Biochemist: The site centres on a strand isoleucine, surrounded by the binder's phenylalanines. The target is a DUF2513 domain-containing protein from Bacillota, with this sequence: MKLNQDCVRDALLAIEDIGTINNRLSLSDLLNTDFCKKYDINNLGYTVSKLLEAGFINASTINSLGGKGFIIRSITWDGHQFLDNIRDKDIWDKTKSIISKVSSVSLPILSDVAKNVLLQKLGLD

The starting minibinder has 69 residues: GRHLFEFEFDDDNLDEDDFRLFVQDFISNGYIDEDEFVEEIEEARREMSRLSRSQRRFLIVLAYFYLNQ

Computed backbone of the complex, before any changes:
Amino acid sequence: MKLNQDCVRDALLAIEDIGTINNRLSLSDLLNTDFCKKYDINNLGYTVSKLLEAGFINASTINSLGGKGFIIRSITWDGHQFLDNIRDKDIWDKTKSIISKVSSVSLPILSDVAKNVLLQKLGLD
Amino acid sequence: GRHLFEFEFDDDNLDEDDFRLFVQDFISNGYIDEDEFVEEIEEARREMSRLSRSQRRFLIVLAYFYLNQ
Repeated sequence: MKLNQDCVRDALLAIEDIGTINNRLSLSDLLNTDFCKKYDINNLGYTVSKLLEAGFINASTINSLGGKGFIIRSITWDGHQFLDNIRDKDIWDKTKSIISKVSSVSLPILSDVAKNVLLQKLGLD
Repeated sequence: GRHLFEFEFDDDNLDEDDFRLFVQDFISNGYIDEDEFVEEIEEARREMSRLSRSQRRFLIVLAYFYLNQ
């Protein structure tokens, strides 16, 4: 399954919108937000698993043959920095345009590209 | 004849509200077949010594959910 980049941003925005320190968020909680209701649970679950693997969120997991469940606790320091860099729609669209030149990128590379786009927009030229 | 032992947890410090959330989420998303809950609980009861502590706690919460419906 390929990572859906918009789902990455939308999942983080949903966690921020409905989450707090020590919060308990499930995939169903995210799916009920305006940010994530457009995604199916399999794509959202894959996105959340990659955010956890990349260290952008803290979560507890349950694995079964029927599916994977999450309790999302918080966005990490690195996750907040990434989200802040991609929050602006213009920066996000430029980041996706750069990334679209290759077939796929990892979350760390996506984050590095977004940071560079933000720095350029801040008038370092 | 197998078991409900296919639930694996990565966190040893889960509390009761965590288990309630996992159970509710799995039922809502259709990961657990409601028609099979009684059979799975009975099989788990027969093999209780083979279950992890988290598996036992998950099943207890699952059983309470069904008894209160």

Structural biologist: That isoleucine is the target's I62. A binder loop runs along its strand, and the binder's first helix lies across the neighbouring surface. All the structures and binding effects here are computed, and none is measured.

Biochemist: What does F9→I do to affinity?

Structural biologist: It is predicted to reduce it sharply. The binder's loop residue F9 rests against target I62, and with isoleucine there is no reliable placement of the binder. Greasiness alone seems insufficient; the ring's shape may matter.

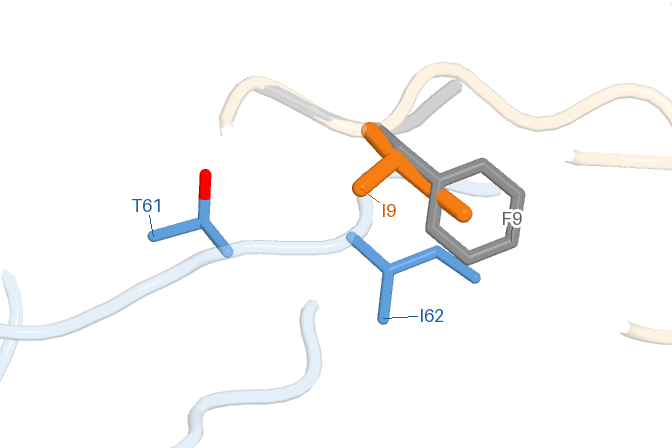
F9→I near target T61 and I62, with the old side chain gray, the new one orange and target residues blue. Only one of the repeated predictions is pictured each time, with dashes for its possible hydrogen bonds; the text counts only contacts that most of the models share.

Biochemist: What outcome would you anticipate for D10→Y?

Structural biologist: A predicted decline. In the same loop, aspartate touches target S60 and hydrogen-bonds to T61. Tyrosine keeps the backbone pairing and bonds to target N63, but gives up the S60 contact and the side-chain bonds to T61, probably a poor trade. Binder D11 also loses its salt bridge to target R73.

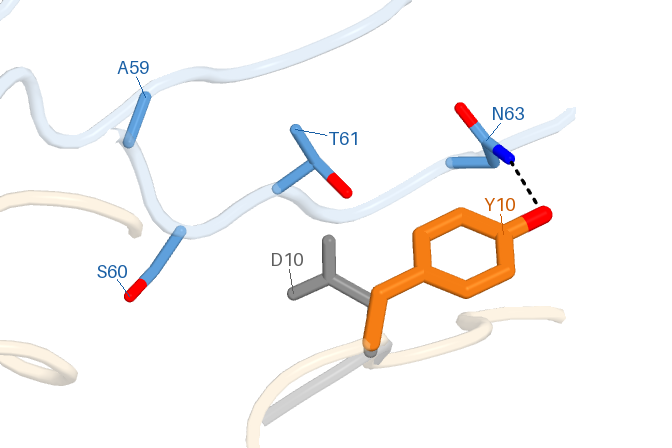
D10→Y with target A59, S60, T61 and N63.

Biochemist: Would a mutant with D15→P and L21→Y bind better or worse?

Structural biologist: Much worse, by prediction. The binder's loop residue D15 pairs with target R24, while its first-helix L21 meets target R24, S26 and I71. The mutant has no dependable docked structure. Lost charge, a stiffer loop or added bulk could each be responsible.

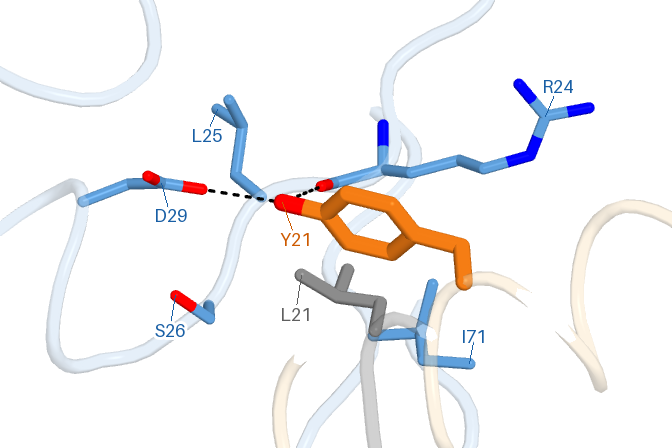
L21→Y with target R24, L25, S26, D29 and I71.

Biochemist: Is F22→L a gain or a loss?

Structural biologist: A predicted gain. On the first helix, phenylalanine spans target T61, I62, G69, F70 and I71; leucine concentrates on the two isoleucines. Binder L14 now reaches target I71, while binder L21 leaves it for target L25. Perhaps the smaller side chain lets the helix settle better. This becomes the working design.

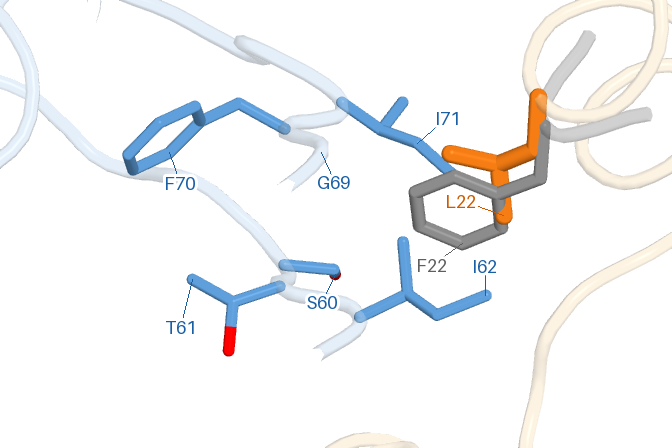
F22→L with target S60, T61, I62, G69, F70 and I71.

Biochemist: Is Y31→W favourable or unfavourable?

Structural biologist: Neither; it is modelled as neutral. Just beyond the first helix, tyrosine covers target G66 and G67. Tryptophan adds target I41, K68 and a hydrogen bond to the G66 backbone, yet the broader contact brings no evident benefit. Tyrosine stays.

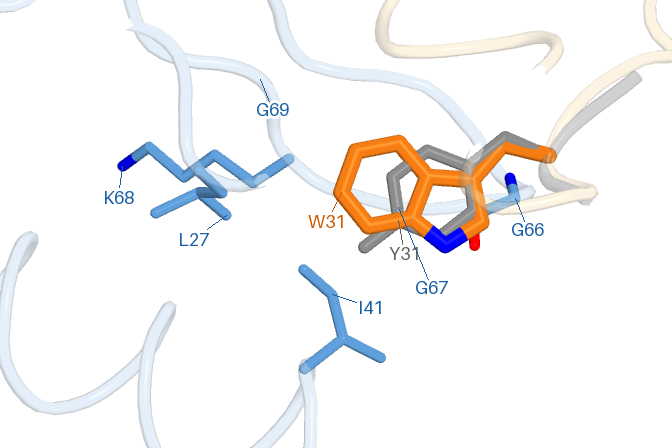
Y31→W with target L27, I41 and G66 through G69.

Biochemist: How does E6→S affect affinity?

Structural biologist: The prediction leaves it about where it is. This loop glutamate only grazes target N63, S64 and L65, whereas serine settles against L65. The long acidic side chain seems dispensable, but the replacement isn't kept.

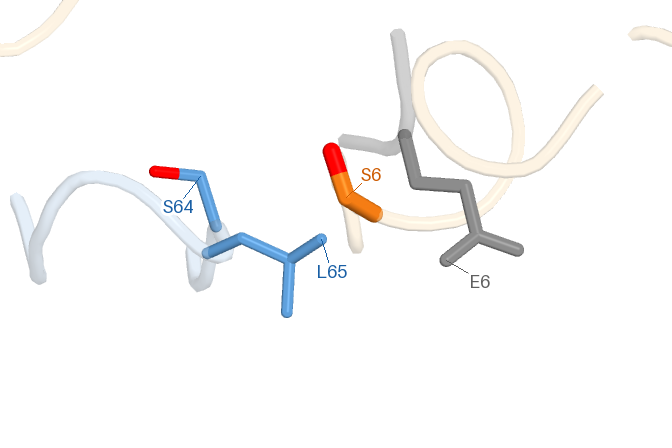
E6→S with target S64 and L65.

Biochemist: What would you expect from H3→F?

Structural biologist: Essentially no computed change. Near the binder's N-terminus, histidine just brushes target L65, and phenylalanine finds no lasting partner. A hydrophobic ring presumably offers little without a surface to cover, and histidine remains.

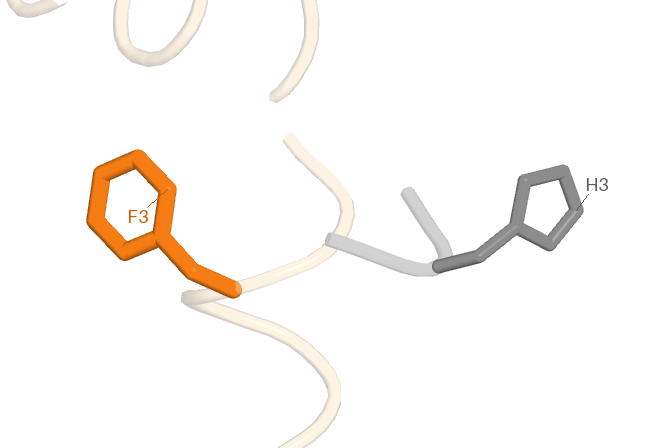
H3→F, with the old binder laid onto the new pose and no target residue close enough to draw.

Biochemist: Do F7→R and F26→L together bind better or worse than the working design?

Structural biologist: Worse, in the prediction. In the binder's loop, F7 lies against target I62 and S64; arginine keeps the I62 contact and hydrogen-bonds to S64. On the first helix, F26 meets target I62 and G69, but leucine reaches only I62. Losing aromatic cover there may be the cost, though neither replacement can be singled out.

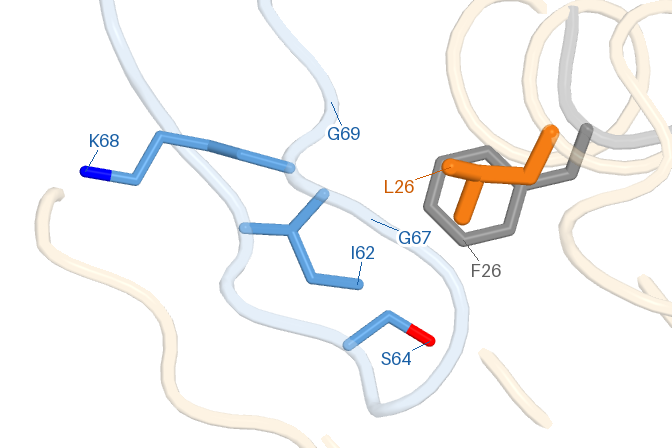
F26→L with target I62, S64, G67, K68 and G69.

Biochemist: Is D18→E a gain or a loss?

Structural biologist: A large predicted loss. From the first helix, aspartate forms salt bridges with target R24 and R73 and touches I71. With glutamate, the binder's position becomes uncertain. The charge is unchanged, so I infer that the extra methylene misplaces the carboxylate between the arginines.

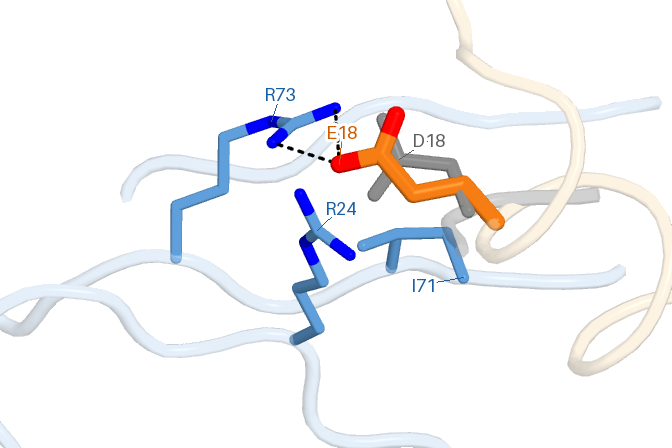
D18→E with target R24, I71 and R73.

Biochemist: Is D11→E with F26→L favourable?

Structural biologist: Strongly unfavourable, as modelled. The binder's loop residue D11 hydrogen-bonds to target S60 and pairs with R73, while binder F26 covers target I62 and G69. No trustworthy complex emerges. This falls further than the earlier F26→L mutant, casting suspicion on glutamate without isolating it.

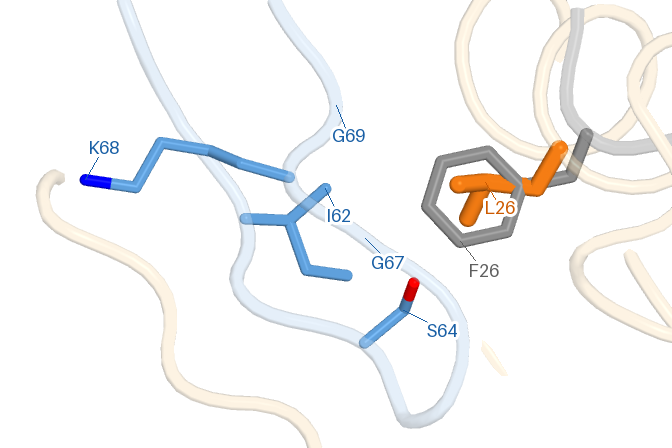
F26→L beside target I62, S64, G67, K68 and G69.

Biochemist: What do N29→F and E40→D do to affinity?

Structural biologist: They are predicted to raise it. On the first helix, asparagine hydrogen-bonds to target S28 and touches I41. Phenylalanine trades that bond for contact with target L27, S28, L31 and I41, a largely hydrophobic patch. Position 40, on the binder's second helix, has no stable target contact either way. Binder E6 also gains a bond to the target's L65 backbone. The ring is the likelier cause, but the replacements aren't separated. Both enter the working design.

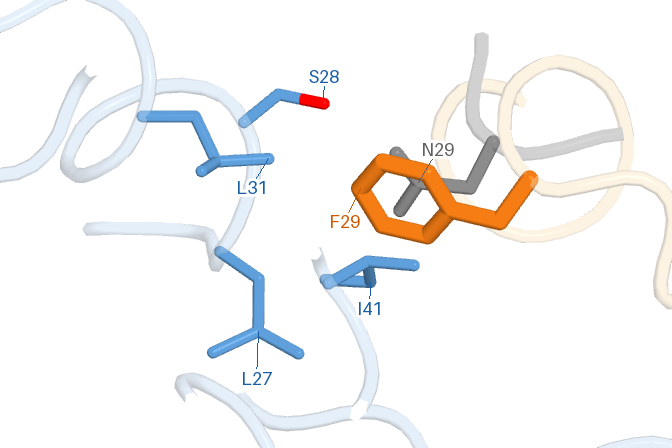
N29→F with target L27, S28, L31 and I41.

Biochemist: What do you anticipate for D11→L with L22→R?

Structural biologist: A steep predicted decline. Binder D11 hydrogen-bonds to target S60, and binder L22 now nestles against target I62, G69, F70 and I71. The mutant cannot be placed with confidence. Leucine's side chain cannot make that bond, and arginine brings charge to a greasy surface; either might be enough.

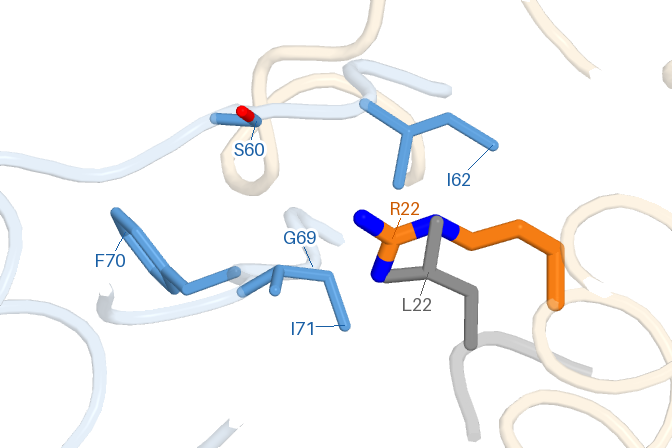
L22→R, laid onto the earlier design's pose, with target S60, I62, G69, F70 and I71.

Biochemist: With F29 now in the binder, does Y31→W bind better or worse?

Structural biologist: About the same, by prediction. Tryptophan again extends tyrosine's contact with target G66 and G67 to I41 and K68, and bonds to the G66 backbone. Binder F26 loses touch with target K68, so the rings may partly compete. The working design keeps tyrosine.

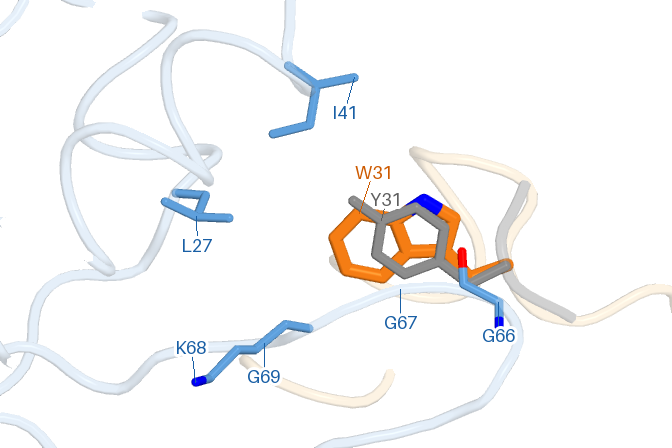
Y31→W beside target L27, I41 and G66 through G69.

Biochemist: Is D10→I a gain or a loss?

Structural biologist: A heavy computed loss. Isoleucine preserves the backbone pairing and contact with target T61, but loses aspartate's side-chain hydrogen bonds and its contact with target S60. Tyrosine sheds these too, but bonds to target N63, which may explain its milder decline.

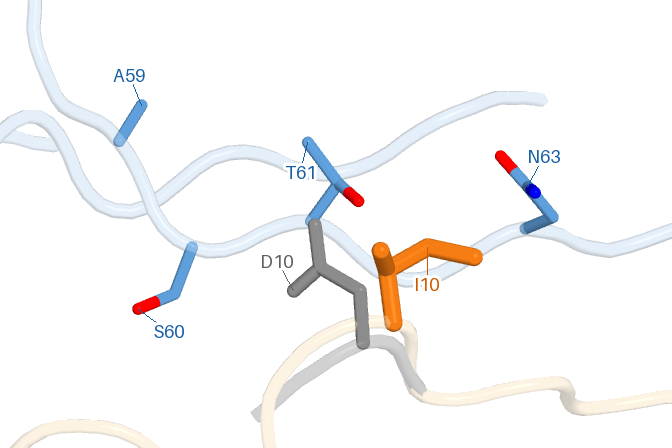
D10→I with target A59, S60, T61 and N63.

Biochemist: Is F7→K favourable or unfavourable?

Structural biologist: Very unfavourable, in the prediction. Phenylalanine touches target I62 and S64, while lysine retains only S64, and neighbouring binder E6 lets go of target L65. The earlier arginine still reaches I62, so covering that isoleucine may help hold the loop in place.

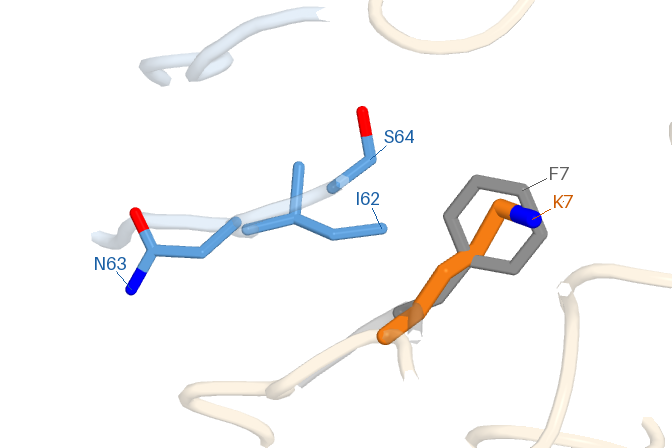
F7→K with target I62, N63 and S64.

Biochemist: What does F26→W do to affinity?

Structural biologist: It greatly reduces the predicted affinity. Phenylalanine now contacts target I62, S64, K68 and G69. Tryptophan exchanges S64 for G67, and binder E6 loses its bond to the target's L65 backbone. The larger ring may nudge that target loop, though the contacts hardly explain so large a drop.

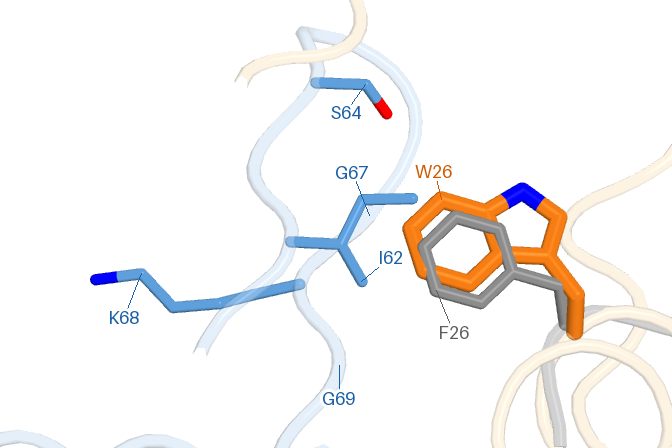
F26→W with target I62, S64, G67, K68 and G69.

Biochemist: What would you expect from E6→S with F26→Y?

Structural biologist: Essentially no predicted change. Serine keeps glutamate's contact and hydrogen bond with target L65, though not its contact with S64. Tyrosine retains target I62 and S64, giving up K68 and G69 for hydrogen bonds to S64 and the G67 backbone. The exchanges may balance, and neither is adopted.

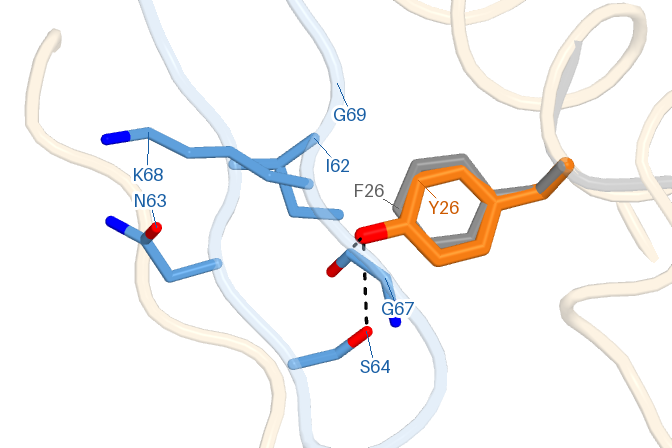
F26→Y with target I62, N63, S64, G67, K68 and G69.

Biochemist: Would E8→T with F26→Y bind better or worse?

Structural biologist: Neither; it is modelled as about the same. The binder's loop position 8 pairs with target N63 backbone to backbone, which threonine does just as glutamate does. Tyrosine again bonds to target S64 and G67 without evident gain. The working design stands.

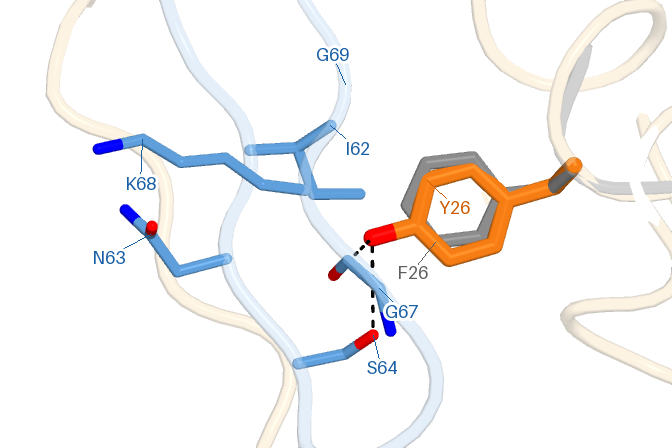
F26→Y beside target I62, N63, S64, G67, K68 and G69.

Biochemist: Which design is best overall?

Structural biologist: The one carrying F22→L, N29→F and E40→D. It is predicted to bind far better than the starting design, with a confidently modelled interface. Its sequence is: GRHLFEFEFDDDNLDEDDFRLLVQDFISFGYIDEDEFVEDIEEARREMSRLSRSQRRFLIVLAYFYLNQ

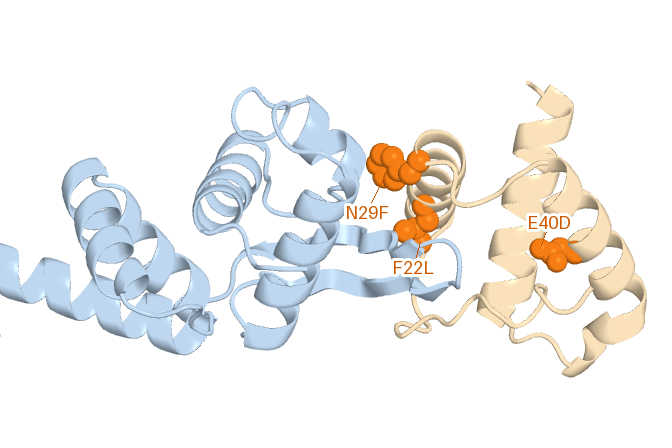
The final complex, with the target pale blue, the binder pale orange and side chains that differ from the start as orange spheres.

Biochemist: So what does this target want from a binder?

Structural biologist: The predictions favour closely fitted hydrophobic cover around target I62: phenylalanines at binder positions 7 and 9, leucine at 22, and phenylalanine or tyrosine at 26. They also favour phenylalanine at 29, against target L27, L31 and I41, although its evidence comes from a paired replacement.

On the polar side, they favour backbone pairing with target T61 and N63, binder D10 bonding to T61, and binder D18 between target R24 and R73. Binder D11, D15 and L21 look worth keeping, but change only alongside other replacements. Binder positions 3, 6, 8 and 31 tolerate the alternatives examined.

The predictions argue against lysine at 7, isoleucine at 9, tyrosine or isoleucine at 10, glutamate at 18 and tryptophan at 26. Length and shape appear to matter as much as charge or greasiness, and extra contact alone need not improve predicted binding.